# Nanobody swaps against a Camelina sativa pentatricopeptide repeat protein

The target was pentatricopeptide repeat-containing protein At1g02370, mitochondrial-like isoform X1, from Camelina sativa.

Target sequence, possibly a single domain: MGETLDFIIREKEKKGVSITQSQADLVSAAEQLDKEGKHEYALEIFQWMDKKKMSFSPSQLAVFLNIIAKTRGLDAAEAYFKKIDPNIDRMDTRSKNWPAYVTLLLLKRESKKNLAKASCWSPSQ

Starting nanobody, numbered sequentially rather than by an antibody scheme: QVQLVESGGGLVQPGRSLRLSCAASGYTLSGSILAWYRQAPGKQRELVASILGPNDTVYADSVKGRFTISRDNGKNTVYLQMNSLKPEDTAVYYCNVAFLNYWGQGTQVTVSS

Modelled complex:
């Protein structure tokens, strides 16, 4: 499951090398899997990084939220964001995770538009 | 239908070189995290080398300085250049895309005088 990634991080820690580049490469790999329709595998990469207590940049968090929404649904993405930033009700443009919060809001807006379209198509027959 | 096909193994004398290839079909290797593993008879499979990006490679201590992992995105292929081979390198070598449960049949490398 994460044997290769555990090995990579362990070897870099032995050398005292920053894992910032490795984290960026992992996010890029997840984005590539997502583009190819392999959303569950993209999720696994992010979940492994999360289990290892890696801090996500705001842009990385935004990518993760999109993948959670595709795989587990919007409610799961919102729940995860609230776990990471419990002060969601006080979110503003100065907040560290503002870009990820905007992503969450956009996902919610698109979800409402899709529900409205479905309602218009099948009211009776 | 992801397929990974390893090749390039063989019987060689100590000190010689081999280049292993792993060609992928049904999956684009560009941007992926790739690894070579090996398994000797009666031993657990061990990770040998991994490539995360163009300049981001990691090796097991037992192969550092002798093995080089590389990728050719145009051929959708990952390589393992193995120099200064030792009898201890005798194993079946497998390539793998990290997090994917896709494994090839492997390619046998035997280093013997």
């Amino acid at each position: 499951m994460g044997e290769t990634l555990d090995f990579i991080i362990r070897e870099k820690e032995k050398k005292g090398v920053s894992i910032t580049q490795s984290q960026a490469d992992l996010v890029s790999a997840a984005e590539q899997l997502d583009k190819e329709g392999k959303h569950e595998y993209a999720l696994e990469i992010f979940q492994w990084m999360d289990k290892k207590k890696m801090s996500f940049s705001p842009s990385q968090l935004a990518v993760f939220l999109n993948i959670i929404a595709k795989t587990r649904g919007l409610d799961a993405a919102e729940a995860y964001f609230k776990k990471i930033d419990p002060n969601i009700d006080r979110m503003d443009t100065r907040s560290k995770n503002w870009p990820a919060y905007v992503t969450l809001l956009l996902l919610k807006r698109e979800s409402k538009k899709n529900l409205a379209k479905a309602s218009c198509w099948s009211p009776s027959q | 239908q992801v397929q990974l096909v390893e090749s390039g193994g063989g019987l060689v004398q100590p000190g010689r070189s081999l280049r292993l290839s792993c060609a992928a079909s049904g999956y684009t290797l560009s941007g992926s995290i790739l690894a070579w593993y090996r398994q000797a008879p009666g031993k657990q499979r061990e990770l040998v080398a991994s490539i995360l990006g163009p300049n981001d490679t990691v090796y097991a201590d037992s192969v550092k300085g002798r093995f080089t992992i590389s990728r050719d995105n145009g051929k959708n292929t990952v390589y393992l250049q193995m120099n200064s081979l030792k009898p201890e390198d005798t194993a079946v070598y497998y390539c793998n895309v990290a997090f994917l449960n896709y494994w090839g049949q492997g390619t046998q490398v035997t280093v013997s005088s």

All structures and outcomes here were computed, and none was measured in an experiment.

## Trial 1: S30->R and V58->A

For binding to the target, S30->R with V58->A was predicted to be inconsequential, so the starting design remained the incumbent, the best so far. In CDR1, arginine only grazed target Q32, as serine had. In CDR2, alanine kept valine's packing on target F7, I8 and E11, suggesting that valine's extra bulk added little.

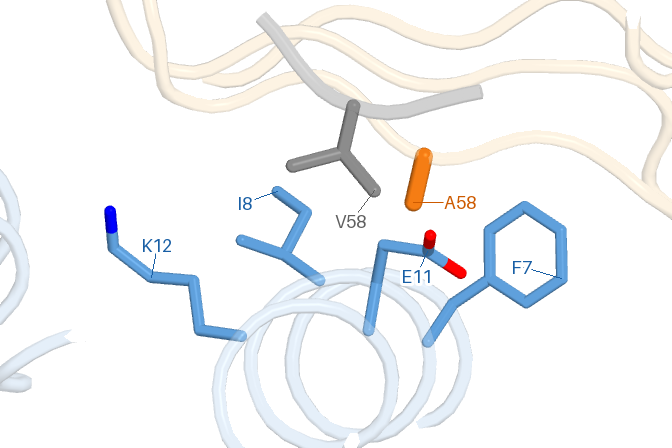
V58->A beside target F7, I8, E11 and K12, with the old side chain gray, the new one orange and target residues blue. In every panel, a dashed line is a polar contact in that particular model; a bond that most other predictions lack is treated as absent in the text.

## Trial 2: S30->A and S50->D

The S30->A and S50->D swaps compromised predicted affinity and were dropped. The variant had no reliable pose. In CDR2, S50 had rested on target I8, a hydrophobic neighbor that plausibly disfavors a charge, whereas S30 had made little contact.

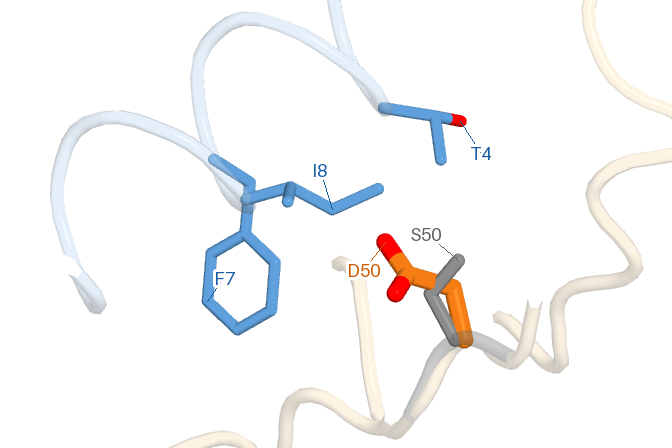
S50->D near target T4, F7 and I8, with the variant laid onto the earlier pose.

## Trial 3: I33->T and A35->P

Against the target, the I33->T, A35->P variant was modelled to perform worse than the incumbent. It could not be placed confidently. Of these CDR1 residues, I33 had packed on target L26 and A29, while A35 only brushed target T4. Smaller, polar threonine may have weakened the packing, though proline's effect was not separated.

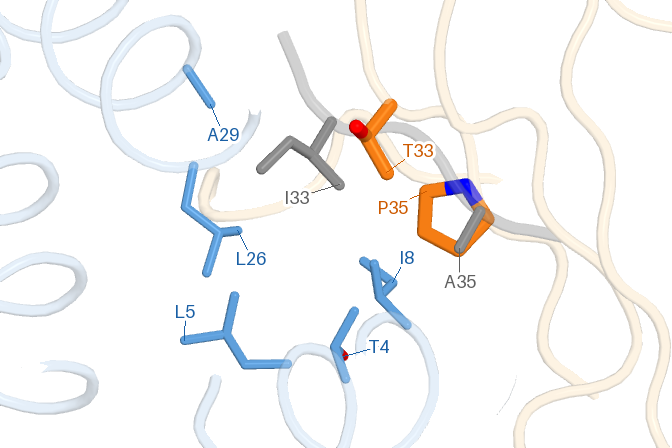
I33->T and A35->P near target T4, L5, I8, L26 and A29.

## Trial 4: Y27->F

With Y27->F, the binder was expected to bind more avidly, and it became the incumbent. This CDR1 ring had packed on target L33 and K38; without its hydroxyl, it lay on target K38 and Y41. Elsewhere, binder S50 gained target F7 and binder F99 gained target E44, while binder I33 lost target L26. The benefit may have come from this wider resettling.

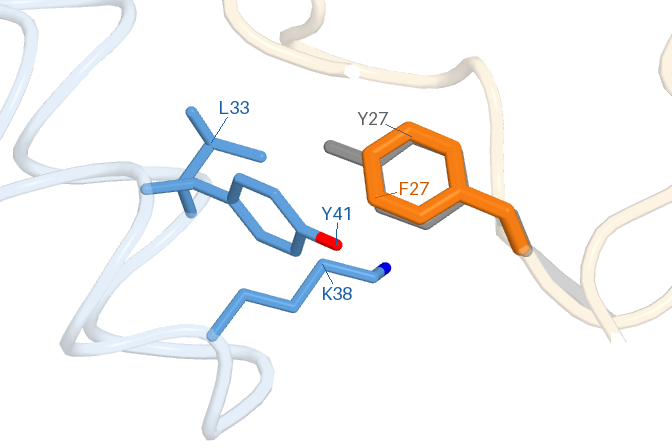
Y27->F near target L33, K38 and Y41, with the old binder laid onto the new pose.

## Trial 5: G31->F and V58->N

Predicted binding by the G31->F, V58->N variant surpassed the incumbent's, and both swaps were carried forward. In CDR1, glycine had hardly reached the target, whereas phenylalanine packed on target Q32, L33 and E36. Asparagine gave up target F7 and I8, stayed against E11 and hydrogen-bonded to K15. Either the added surface or the polar partner for lysine could explain the gain.

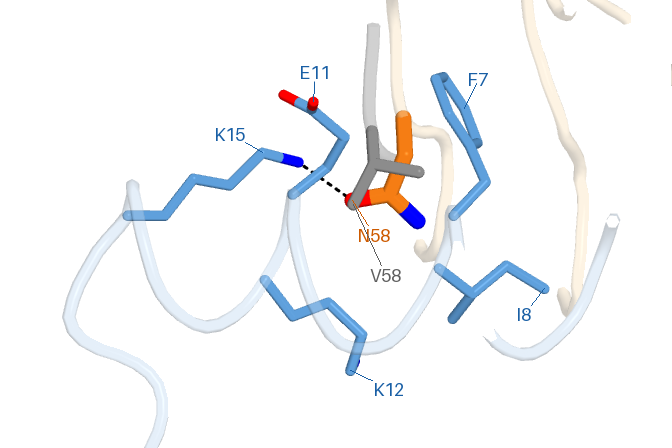
V58->N beside target F7, I8, E11, K12 and K15.

## Trial 6: T28->I

The T28->I variant's computed binding was judged equivalent to the incumbent's, and the swap was not kept. Both residues hydrogen-bonded to target K38 through the CDR1 backbone, which probably made the side chain unimportant. Binder S32 also gained a hydrogen bond to that lysine, without evident benefit.

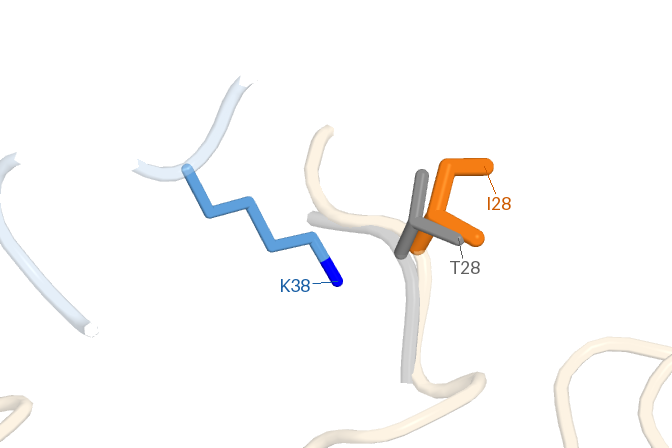
T28->I beside target K38.

## Trial 7: D56->L and N96->L

For predicted binding, D56->L with N96->L was very harmful, and the incumbent stayed. No credible pose emerged. In CDR2, D56 had formed a salt bridge with target K12, despite lying near the like-charged target D25, and leucine could not replace that bridge. N96 in CDR3 had only skimmed target T4, but its swap may also have contributed.

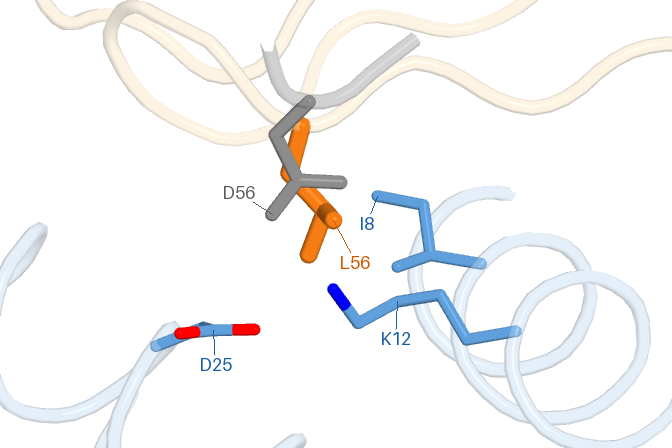
D56->L near target I8, K12 and D25, with the variant laid onto the earlier pose.

## Trial 8: S30->A and N96->D

The S30->A and N96->D swaps left predicted affinity about the same and were not adopted. Alanine preserved the backbone hydrogen bond to target K38. Aspartate gained a hydrogen bond to target T4, and framework R45 formed a salt bridge with target E3 as framework Y37 lost its packing there. This tolerance of alanine pointed to S50->D as the likelier problem in trial 2.

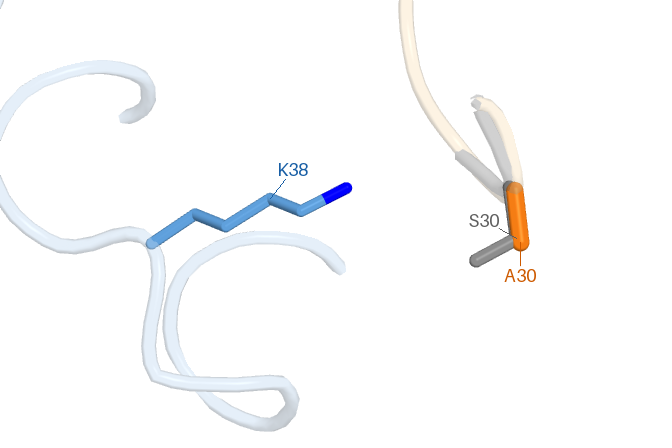
S30->A beside target K38.

## Trial 9: F31->T and F99->R

The F31->T, F99->R variant was predicted to perform worse than the incumbent and was discarded. Threonine kept the ring's contacts and added a hydrogen bond to target E36. In CDR3, F99 had packed on target L5, Y41, E44, I45 and W48. Arginine reached target M1 and formed a salt bridge with E44, but lost L5, I45 and W48. The new polar bonds apparently could not repay that hydrophobic packing.

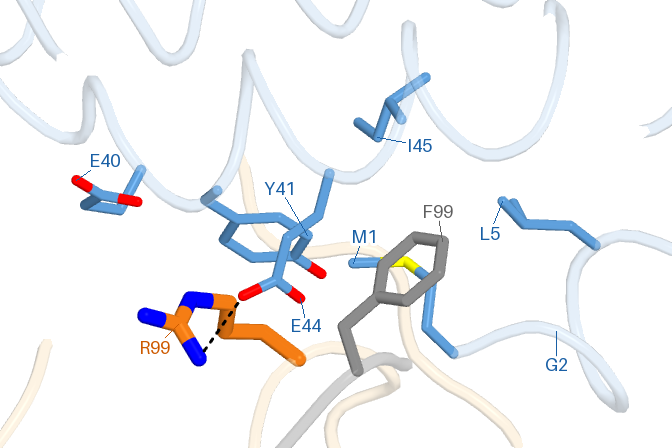
F99->R near target M1, L5, Y41, E44 and I45.

## Trial 10: L34->I and A35->P

With L34->I and A35->P, the binder was expected to bind much as before, so neither swap was kept. Position 34 made no lasting target contact with either residue. Proline packed on target T4, while binder S30 lost its backbone bond to target K38. Proline's acceptance here cast suspicion on I33->T in trial 3, although the incumbent had since changed.

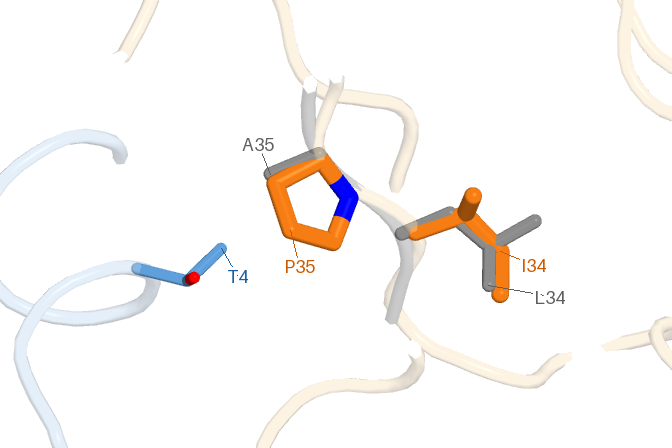
A35->P and L34->I near target T4.

## Trial 11: S32->Y and L52->Q

Predicted binding by the S32->Y, L52->Q variant trailed the incumbent's badly, and both swaps were dropped. The pose was uncertain. In CDR1, S32 had sat against target Y41, where a ring might not fit. In CDR2, L52 had packed on target D25, L26 and A29, a largely nonpolar patch that glutamine might suit less well.

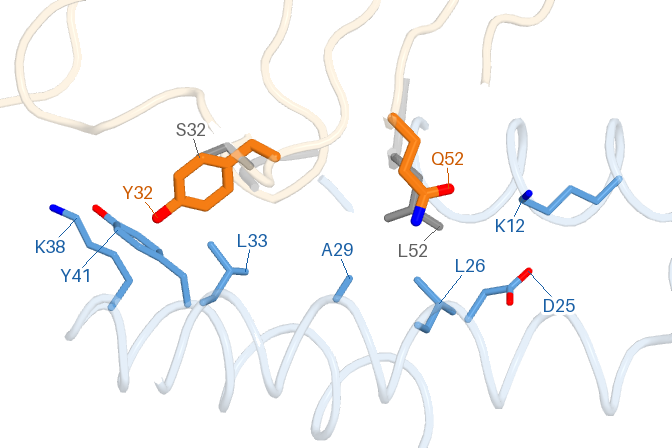
L52->Q and S32->Y near target D25, L26, A29, L33, K38 and Y41.

## Trial 12: S32->Y and N58->Y

The S32->Y, N58->Y variant's modelled binding was judged far worse, leaving the incumbent in place. Binder Y32 lay on target A29 instead of Y41. Binder F27 also lost target Y41, and binder S30 its bond to target K38, suggesting that CDR1 had been displaced. Binder Y58 packed on target F7, I8, E11 and K12 but gave up the hydrogen bond to K15.

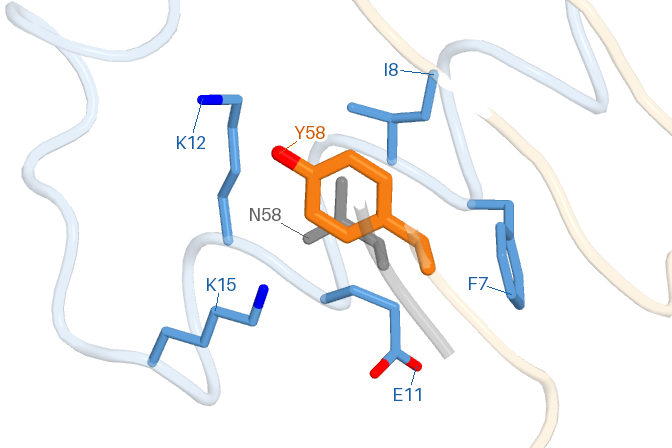
N58->Y beside target F7, I8, E11, K12 and K15.

## Trial 13: T28->E and S32->F

T28->E with S32->F was very harmful to predicted binding and was rejected. No dependable pose was found. Position 28 had bonded to target K38 through its backbone and had tolerated isoleucine. Crowding near target Y41 seemed the likelier cause, since every variant with a ring at binder position 32 fared badly, though each carried another swap.

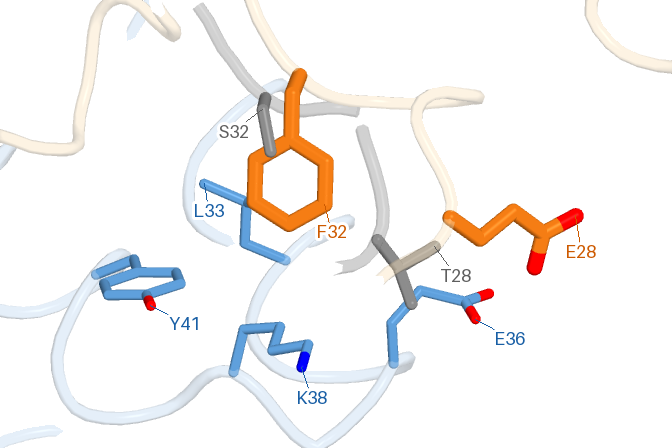
S32->F and T28->E near target L33, E36, K38 and Y41.

## Trial 14: D56->Q and F99->T

The D56->Q and F99->T swaps severely compromised predicted affinity and were not kept. Glutamine exchanged the salt bridge for hydrogen bonds to target K12 and D25, which looked a reasonable trade. Threonine packed only on target M1 and I45, leaving L5, Y41, E44 and W48. Losing the ring probably mattered more, and CDR1 contacts fell away too.

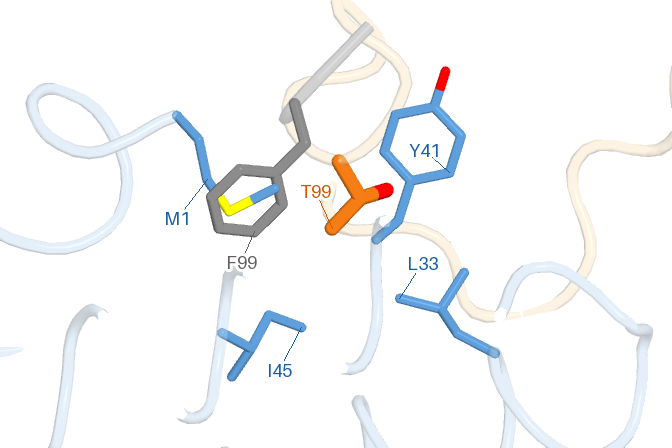
F99->T near target M1, L33, Y41 and I45, with the old binder laid onto the new pose.

## Trial 15: L34->P

The L34->P variant was computed to perform on par with the incumbent, which stayed. Neither residue held a steady contact with the target, consistent with the tolerance of isoleucine here. This comparison said little about whether proline would destabilize the nanobody itself.

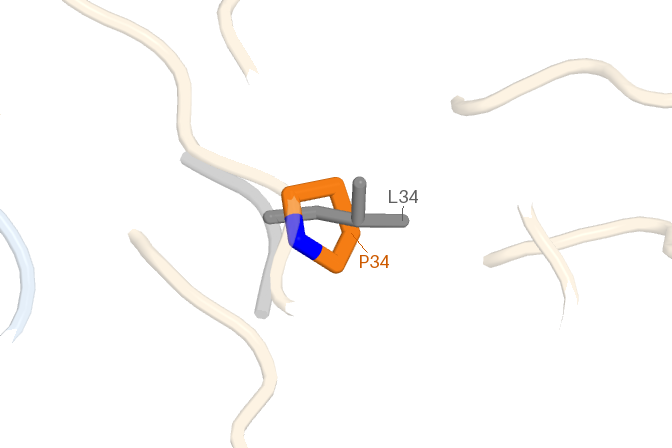
L34->P, with no target residue close enough to be drawn.

## Trial 16: Y59->I and F99->E

With Y59->I and F99->E, the binder was expected to bind far less avidly, and the swaps were discarded. In CDR2, position 59 only brushed target F7 and E11 either way. Glutamate retained just target Y41 from the ring's contacts, and binder S32, I33 and V97 lost their contacts with that tyrosine. An acid probably suited this hydrophobic patch poorly, especially with target E44 nearby.

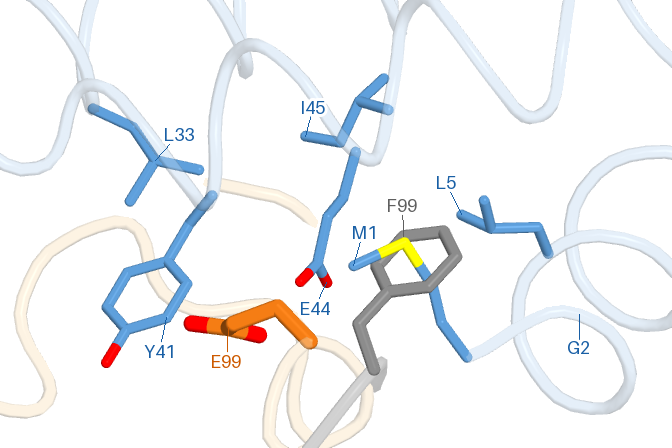
F99->E near target M1, L5, Y41, E44 and I45.

## Trial 17: T57->A

Predicted binding by the T57->A variant resembled the incumbent's, and the swap was not retained. This CDR2 position hydrogen-bonded to target K15 through its backbone before and after, so the side chain appeared dispensable.

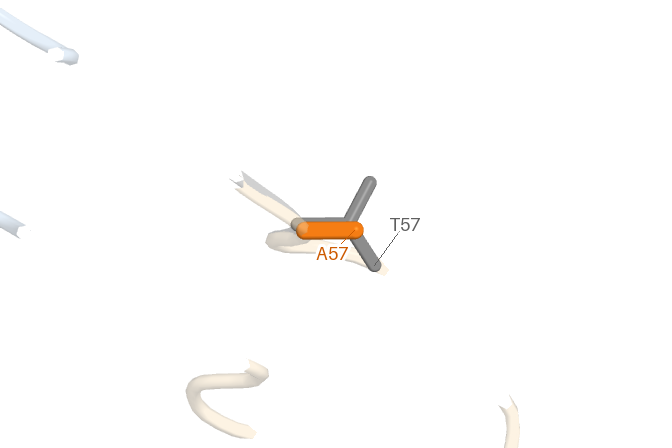
T57->A, with no target residue close enough to be drawn.

## Trial 18: F27->Y and S30->G

The F27->Y, S30->G variant's computed binding was judged better, making it the incumbent. The restored tyrosine packed on target K38 rather than Y41. Position 30 lost its backbone bond to target K38, but binder L29 and S32 gained hydrogen bonds to that lysine, and binder F31 a backbone bond to target E36. Glycine's flexibility may have let the loop resettle. Neither swap was isolated here, but given trial 4, the preferred ring at 27 may depend on its neighbors.

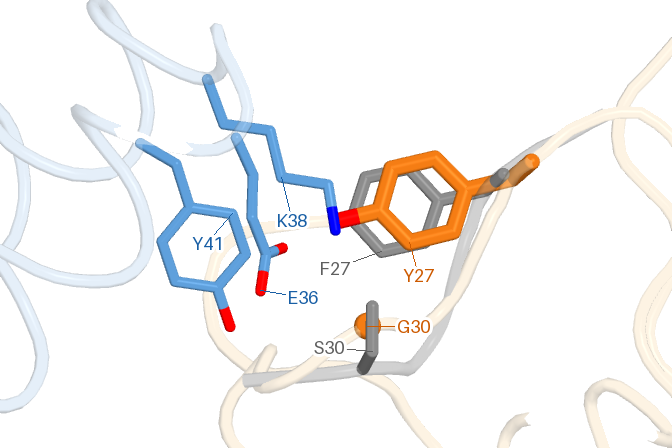
F27->Y and S30->G near target E36, K38 and Y41.

## Trial 19: L52->V and F99->Q

L52->V with F99->Q was predicted to be very harmful to binding, and the incumbent stood. Shorter valine kept target I8 and D25 but lost L26 and A29. Glutamine left the ring's whole patch for target L33, and binder S32 and I33 lost their hold on target Y41. Both swaps removed hydrophobic packing, so either could have contributed.

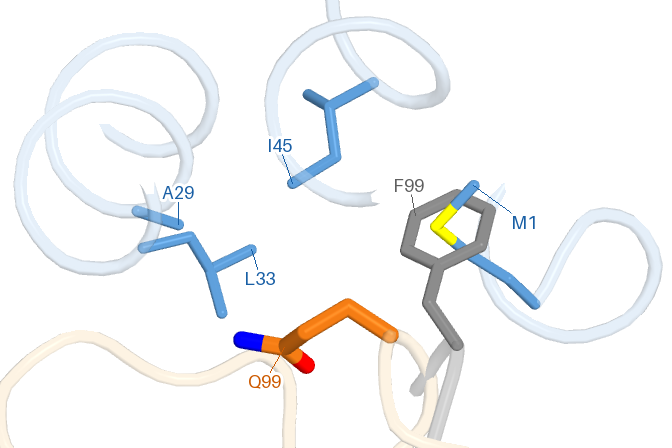
F99->Q near target M1, A29, L33 and I45, with the old binder laid onto the new pose.

## The final design

The best design came from trial 18 and differed from the start by S30->G, G31->F and V58->N. It was predicted to bind far better than the starting nanobody, with a confidently modelled interface.

Final sequence: QVQLVESGGGLVQPGRSLRLSCAASGYTLGFSILAWYRQAPGKQRELVASILGPNDTNYADSVKGRFTISRDNGKNTVYLQMNSLKPEDTAVYYCNVAFLNYWGQGTQVTVSS

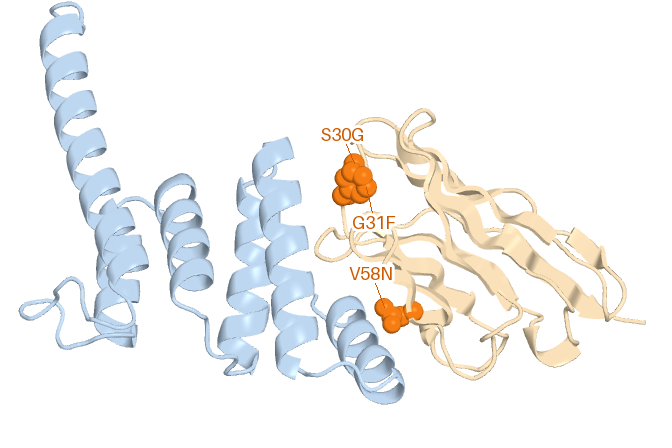
The final complex, with the target pale blue, the binder pale orange and side chains that differ from the start as orange spheres.

## What the target wants from a binder

The predictions favored a large hydrophobic ring at binder position 99, against target M1, L5, Y41, E44, I45 and W48. Every variant with a polar or charged residue there fared worse, though always alongside a second swap. They also appeared to favor aliphatic side chains at binder 33, on target L5 and I45, and at binder 52, on target I8, L26 and A29.

In CDR1, the favored combination was Y27, G30, F31 and a small S32, with the loop hydrogen-bonded to target E36 and K38 and resting on Y41. In CDR2, binder D56 and N58 gave target K12 and K15 polar partners. The framework contributed too: binder Y37, R45, L47 and A60 covered target E3, T4 and F7, while binder D61 and K64 paired with target K14 and E11.

Binder positions 28, 34 and 57 tolerated single swaps without gain. The paired trials argued against losing the ring at 99 or adding one at 32 and, more tentatively, against a charge at 50, a polar residue at 33, a shorter or polar one at 52, or leucine at 56.